# A nanobody against a SixA phosphatase family protein

The site on this SixA phosphatase family protein from Thermoproteaceae posed a problem of mixed chemistry. Acidic, basic and nonpolar residues lay close together across helices, strands and loops, so a binder had to match their shapes and charges while repaying the cost of stripping water from polar groups. All structures and binding outcomes here were predictions drawn from modelled interfaces, and none was measured.

Target sequence: MAEVLHSGKARARQTAEIFSRRLGAPVRKVDGLAPNDDPRIWASRAEALAADVMLVGHLPHLSRLASLLLVGDPQREVVKFRYSGVARLERGEAGWRLAWYVTPDIAP

Starting nanobody: QVQLQESGGGLVQAGGSLRLSCTYSGQSFSNYYMGWFRQAPGKERETVATIASYDGYAQYADAVKGRFTISRDNAKDTVYLEMNSLKPEDTAVYYCASKGATRLGGYYDNWGQGTQVTVSS

The predicted pose of the binder on its target:
């Protein structure tokens, strides 16, 4: 994990700092992760990523972003984010895929 | 049928500058992600810079940050790489590549023939 990126809002920053300690990855504030930001901003940036990153943001933006990457339609929900859920998306030849999704209530 | 043609390579002294151009022939250039890649002899091809189709957000390999600039001109169907403060380590064949934006994911799948950049010490 190269970085943990967050919206700058208090809840997202605090969550990002927790993951930063657990993953050993630096934390940084970025634009485009606010609750109502256009999901195309980070979908387009994700296409250009050279390393793994974690995006810490808000609903409905994270749901729209995941839907846009996975099925091309930000309004077609395919990952139902629960509070503090984590989804891993992977870029591959056939497109983006959901590799796994976890929530705090099923983690050991 | 999408074709990419690089130009602007050559021999330059260390500390010098070059501007690479990549002309896209095809339809809907503004819908394509564009990137510059390079391959030095005996090394794997590496990403140099990419530019997003939506907002033009550029990303750079660490080795070139602050020295190289990627840009695009959608009116001319062209992407550029401005290279400043060149070092001998920048010597490589530079490739332009594209990836369509209609379906996210996948790899850069359309490549130019490459242009040689040689930086002498």

Residues were numbered sequentially along each chain, without an antibody numbering scheme. Each variant was made from the working design, the best nanobody up to that point, and compared with it.

## 1. Tyr33Phe

In CDR1, the binder's Tyr33 rested against target Ser44 and Glu47. Upon Tyr33Phe, the complex was predicted to form about as readily, and tyrosine was retained. Phenylalanine touched the same residues, suggesting that the hydroxyl added little.

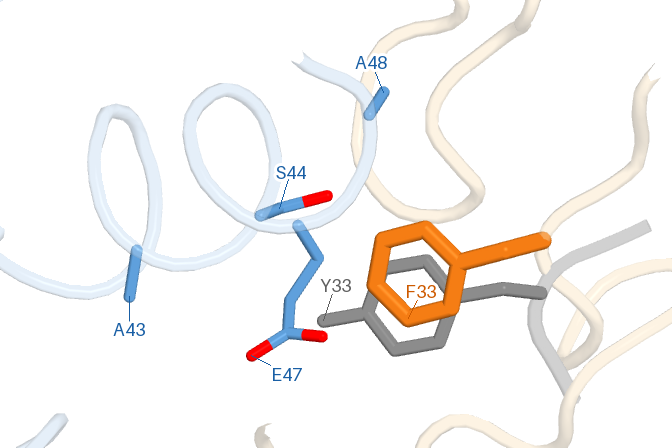
Tyr33Phe near target Ser44 and Glu47, with the old side chain gray, the new one orange and the target's residues blue. Here and below, any dashes link polar atoms that lie close in one sampled model; only those that persist from model to model count as bonds in the text.

## 2. Leu104Arg

The binder's Leu104, in CDR3, lay against target Glu47, Leu68 and Leu69. For the Leu104Arg variant, predicted affinity rose sharply, and it became the working design.

Arginine hydrogen-bonded to the backbone of target Leu69 and Leu70 and lay along Val71 and Gly72. Elsewhere, the backbone of binder Ser53 gained a hydrogen bond to target Ser44. Carbonyls near the end of a helix often lack partners, and arginine's long reach and hydrogen-bond donors probably suited them.

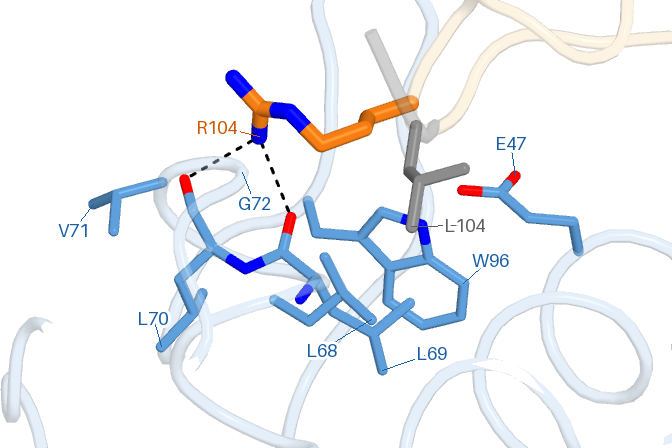
Leu104Arg with target Glu47 and the stretch from Leu68 to Gly72.

## 3. Tyr54Phe, Gly106Asn and Tyr107Asn

Binder Tyr54, in CDR2, hydrogen-bonded to target Asp38, Arg40 and, through its backbone, Ser44, and also touched Ile41. In CDR3, Gly106 shared a backbone hydrogen bond with target Gly92, while Tyr107 leaned on target Glu93. The variant carrying Tyr54Phe, Gly106Asn and Tyr107Asn showed much poorer predicted binding and was set aside.

No reliable binding pose emerged. Asparagine may have distorted the loop where glycine had approached the target, but the edits could not be judged separately.

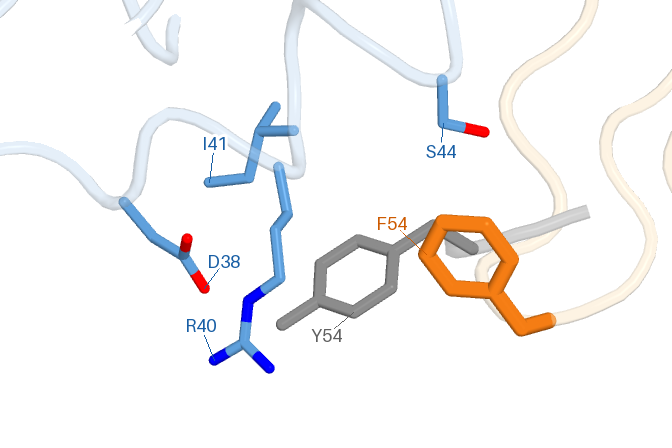
Tyr54Phe laid onto the earlier pose, beside target Asp38, Arg40, Ile41 and Ser44.

## 4. Arg104Tyr

Binder Arg104 donated hydrogen bonds to the target backbone at Leu69 and Leu70. The Arg104Tyr edit seemed to hurt modelled binding badly, so arginine stayed.

Tyrosine settled against target Ala43, Glu47, Leu68 and Leu69, much as leucine had, without those bonds. Together, these results suggested that bulk alone could not replace polar contact with the helix end.

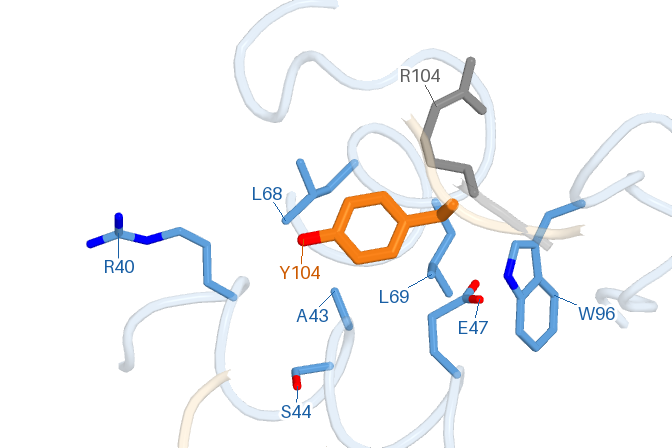
Arg104Tyr among target Ala43, Glu47, Leu68 and Leu69.

## 5. Ser53Arg, Tyr54Ser and Asp55Glu

In CDR2, the backbone of Ser53 bonded to target Ser44, Tyr54 covered the target patch around Arg40, and Asp55 formed a salt bridge with target Arg45. With Ser53Arg, Tyr54Ser and Asp55Glu, the predicted grip was far looser than before, and the edits were dropped.

The binder could not be placed with confidence. An added arginine near target Arg40 and Arg45 might have been repelled, although no variant tested that edit alone.

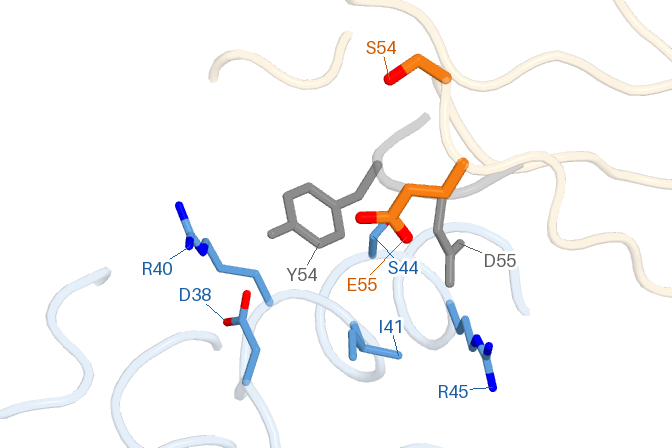
Tyr54Ser and Asp55Glu overlaid on the earlier pose, with target Asp38, Arg40, Ser44 and Arg45.

## 6. Ser53Met, Tyr54Asp and Lys99Leu

Binder Ser53 and Tyr54 both bonded to target Ser44 through their backbones. Lys99, in CDR3, held target Glu47 by a salt bridge and a hydrogen bond to its backbone, despite the like charge of target Arg91 nearby. With Ser53Met, Tyr54Asp and Lys99Leu, the computed interaction lost much of its strength, and the working design stood.

No dependable pose was found. Leucine could not have kept the salt bridge, a plausible cause that remained entangled with the CDR2 edits.

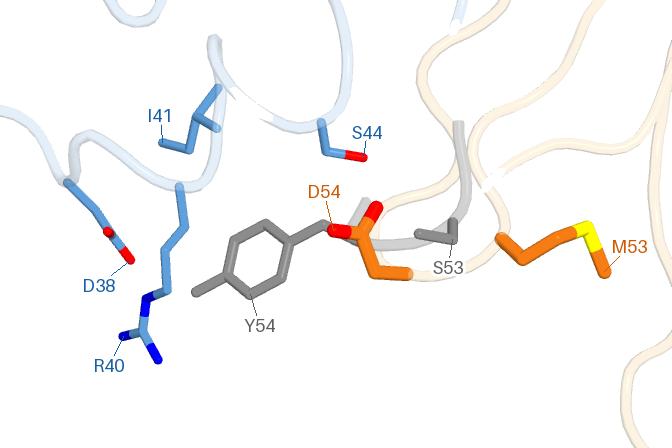
Tyr54Asp and Ser53Met placed on the earlier pose, near target Asp38, Arg40, Ile41 and Ser44.

## 7. Gly105Phe

The backbone of binder Gly105, in CDR3, hydrogen-bonded to target Glu47. Upon Gly105Phe, the complex was predicted to form far less readily, and glycine was kept. The resulting pose was uncertain. A large ring probably lacked room where the main chain ran so close to the target.

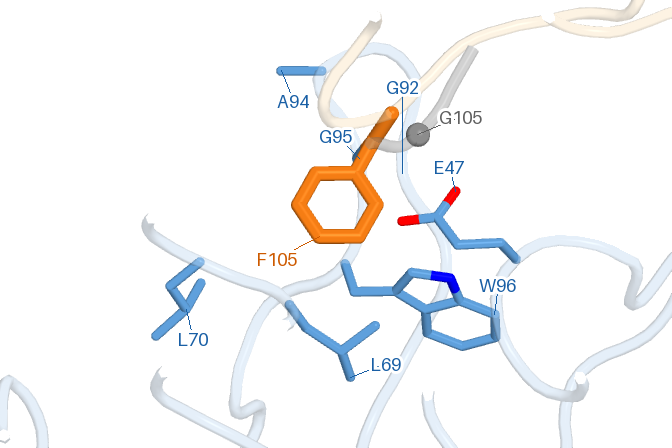
Gly105Phe with target Glu47, Leu69, Gly92 and Trp96.

## 8. Ala52Met, Lys99Ala and Arg104Val

Binder Ala52, in CDR2, sat against target Ser44 and Arg45, while Lys99 paired with target Glu47 and Arg104 bound the helix end. For the variant combining Ala52Met, Lys99Ala and Arg104Val, predicted affinity fell steeply, and it was discarded.

Modelling gave no trustworthy arrangement. Alanine and valine could not supply the polar side-chain contacts, and methionine may have crowded the target, but the share of each was unknown.

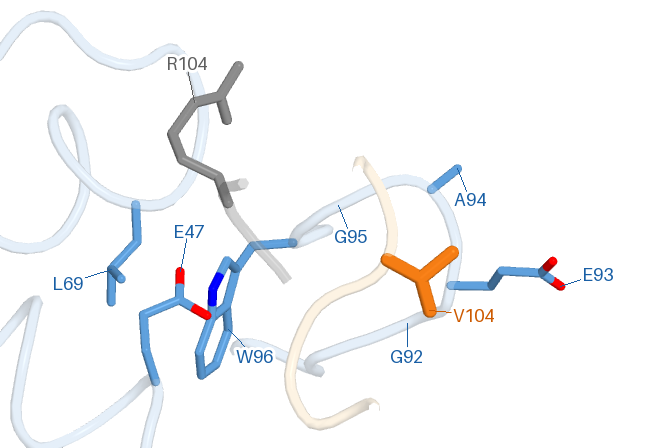
Arg104Val superimposed on the earlier pose, with target Glu47, Leu69 and Trp96.

## 9. Tyr33Trp

Binder Tyr33 still lay on target Ser44 and Glu47. The Tyr33Trp variant showed far poorer computed binding and was not kept. It had no well-defined pose. Since phenylalanine had been tolerated, the larger indole probably exceeded the space beside the target helix.

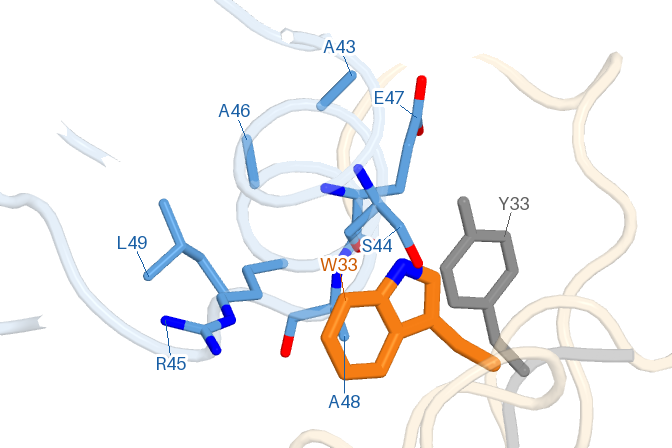
Tyr33Trp laid onto the earlier pose, beside target residues Ala43 to Leu49.

## 10. Tyr54Glu

Binder Tyr54 contacted target Asp38, Arg40, Ile41 and Ser44 through a mix of hydrogen bonds and packing. The Tyr54Glu edit seemed to help predicted binding greatly and entered the working design.

Glutamate itself only grazed target Ser44, and binder Tyr33, Ala52 and Ser53 lost their contacts with that residue. However, framework Phe37 now met target Ala50, binder Gln59 bonded to the backbone of that alanine, and binder Asp55 pressed against target Arg45. Glutamate's own contacts did not explain the gain, but it may have let the binder settle toward the target's Ala50 loop. The earlier substitutions here had all come with other edits, which could have masked a similar benefit.

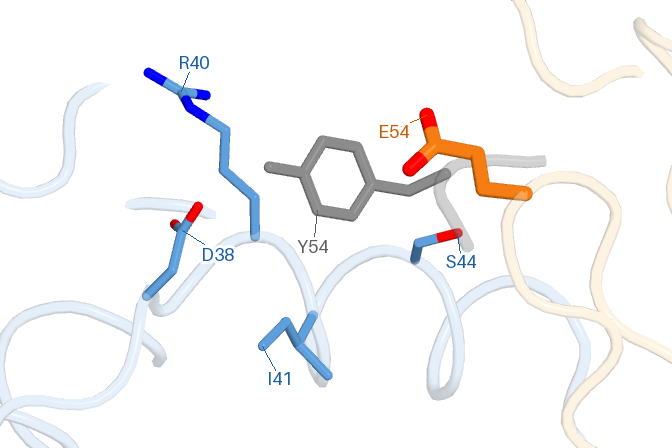
Tyr54Glu with target Asp38, Arg40, Ile41 and Ser44.

## 11. Tyr57Gly

In CDR2, Tyr57 hydrogen-bonded to target Arg28 and nestled against target Trp42 and Arg45. The Tyr57Gly variant's modelled grip was much looser than before, so tyrosine remained. Glycine made no lasting contact, and the binder adopted a different pose, suggesting that tyrosine had helped fix its orientation.

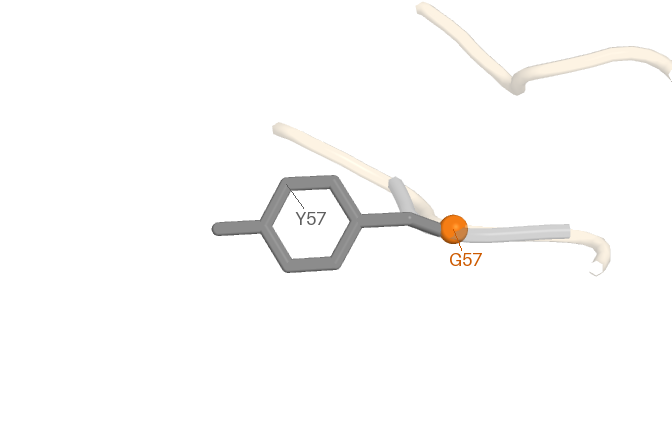
Tyr57Gly with the old binder laid onto the new pose and no target residue near enough to draw.

## 12. Tyr57Pro

The same binder tyrosine, spanning target Arg28, Trp42 and Arg45, was changed to proline. The interaction made by the Tyr57Pro variant lost a great deal of predicted strength, and the edit was rejected. No convincing pose resulted. Like glycine, proline lacked the aromatic ring and hydroxyl, the likeliest shared cause.

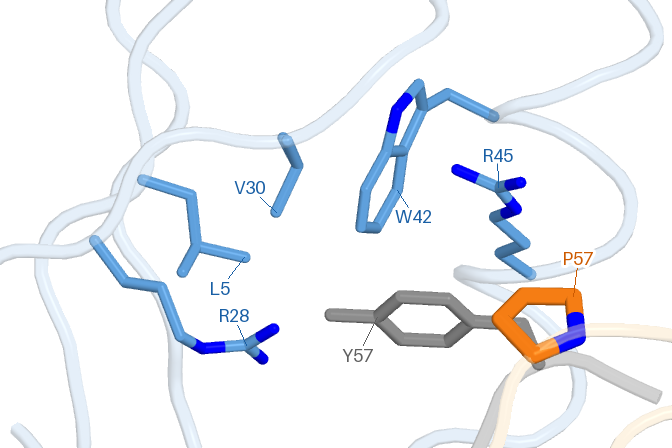
Tyr57Pro overlaid on the earlier pose, near target Arg28, Trp42 and Arg45.

## 13. Tyr32Asn, Tyr33Asp and Gly100Asp

Binder Tyr33 now touched target Glu47 and Ala48, whereas Tyr32 in CDR1 and Gly100 in CDR3 had no consistent target partner. Upon Tyr32Asn, Tyr33Asp and Gly100Asp, the complex was predicted to form more readily, and all were carried forward.

Asp33 touched target Ala48, while Asn32 and Asp100 remained unengaged. Binder Thr47 gained a hydrogen bond to the backbone of target Ala50, binder Glu54 settled on target Ser44, and binder Lys65 met target Glu3. A small adjustment may have brought the framework closer, though no single edit could be credited.

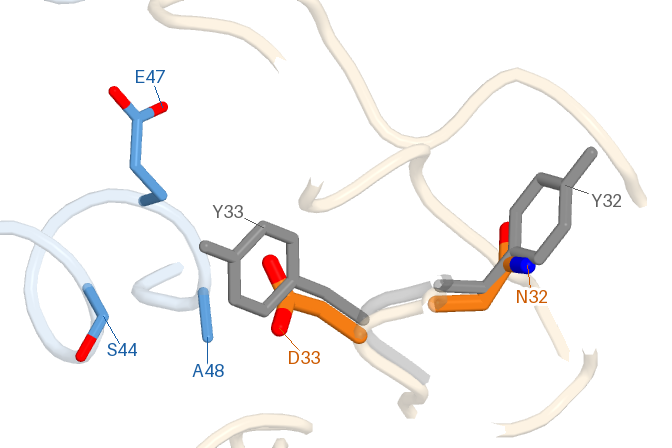
Tyr33Asp and Tyr32Asn with target Ser44, Glu47 and Ala48.

## 14. Tyr107Asp

Binder Tyr107, in CDR3, lay over target Gly92 and Glu93. For the Tyr107Asp variant, predicted affinity stayed roughly level, and the working design was unchanged. Aspartate merely brushed target Arg91, so the ring's packing appeared dispensable.

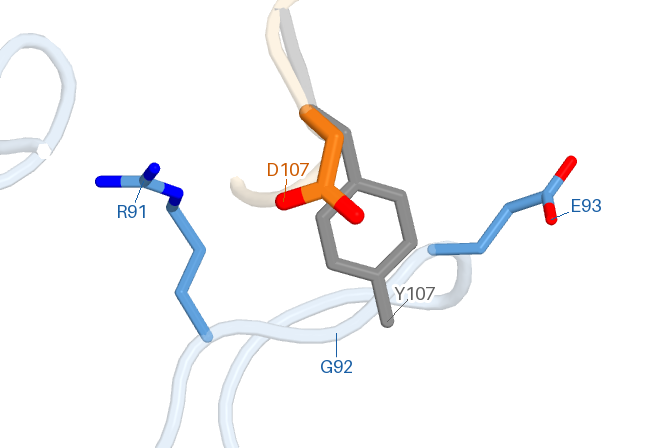
Tyr107Asp beside target Arg91, Gly92 and Glu93.

## 15. Tyr107Met

Binder Tyr107, still against target Gly92 and Glu93, was next replaced by methionine. The Tyr107Met variant showed essentially unchanged predicted binding and was not adopted. Methionine kept contact with target Glu93. Tolerance of aromatic, acidic and flexible nonpolar side chains suggested a position that contributed little.

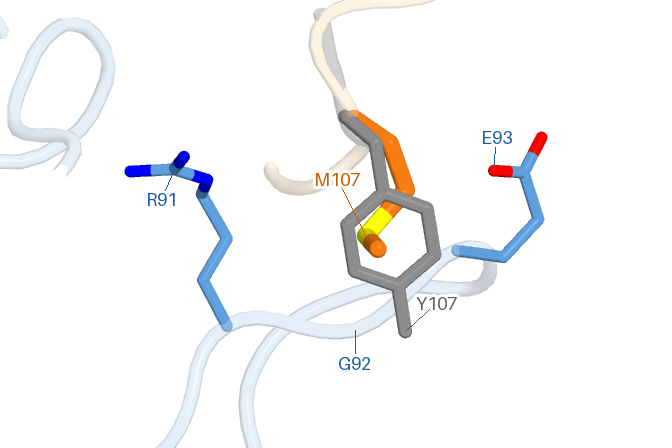
Tyr107Met beside target Arg91, Gly92 and Glu93.

## 16. Thr50Ala, Gly106Ser and Tyr108Arg

Binder Thr50 in CDR2 and Tyr108 in CDR3 both hydrogen-bonded to the backbone of target Ala48, and the backbone of binder Gly106 bonded to target Arg91 and Gly92. Together, Thr50Ala, Gly106Ser and Tyr108Arg seemed to hurt predicted binding severely and were dropped.

The new alanine scarcely reached target Ala48 and Ala50, and the serine and arginine found no stable partners. Binder Tyr107 took up a bond to the backbone of target Ala48, but binder Lys99 lost packing, binder Arg103 lost its bond to target Glu93, and binder Lys65 approached the like charge of target Arg28. The hydrogen-bond network had apparently been disrupted. Both variants that replaced Gly106 fared badly, though neither isolated that edit.

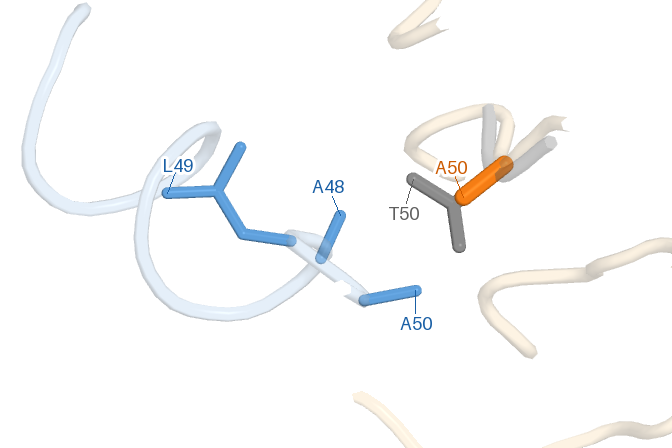
Thr50Ala with target Ala48, Leu49 and Ala50.

## The best design and what the target favored

Variant 13 was the best overall, with far better predicted binding than the start and a confidently modelled interface. It carried Tyr32Asn, Tyr33Asp, Tyr54Glu, Gly100Asp and Leu104Arg.

Final sequence: QVQLQESGGGLVQAGGSLRLSCTYSGQSFSNNDMGWFRQAPGKERETVATIASEDGYAQYADAVKGRFTISRDNAKDTVYLEMNSLKPEDTAVYYCASKDATRRGGYYDNWGQGTQVTVSS

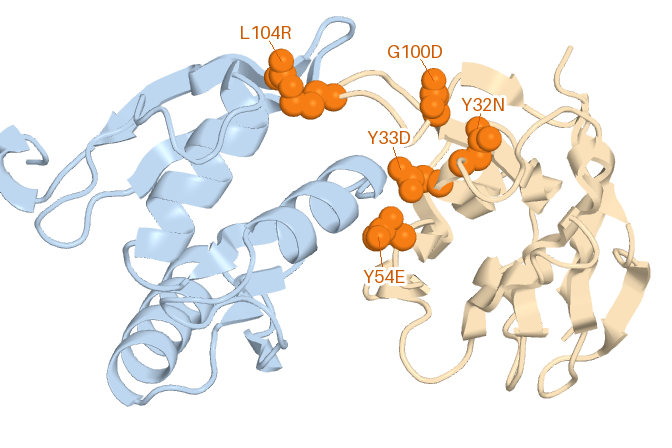
The whole final complex, with the target pale blue, the binder pale orange and side chains that differ from the start as orange spheres.

The predictions favored a binder that supplied hydrogen bonds to the target's exposed backbone. Single edits gave the clearest support to binder Arg104 as a long donor at the helix end, Gly105 for close approach to target Glu47, and Tyr57 as a polar aromatic against target Arg28, Trp42 and Arg45. Glutamate was preferred to tyrosine at binder position 54, despite touching less of the target.

Other preferences rested on contacts or combined edits. Binder Thr47, Thr50, Gln59 and Tyr108 bonded to the target backbone between Ala48 and Ala51, with binder Phe37 packed alongside, while binder Arg103 and Gly106 held the target segment from Arg91 to Glu93. Binder Asp55, Lys65 and Lys99 formed salt bridges with target Arg45, Glu3 and Glu47, respectively.

Binder position 107 tolerated varied chemistry, and position 33 accepted phenylalanine or, alongside other edits, aspartate. The predictions argued against tryptophan at 33, a bulky ring at 105, leucine or tyrosine at 104, and glycine or proline at 57.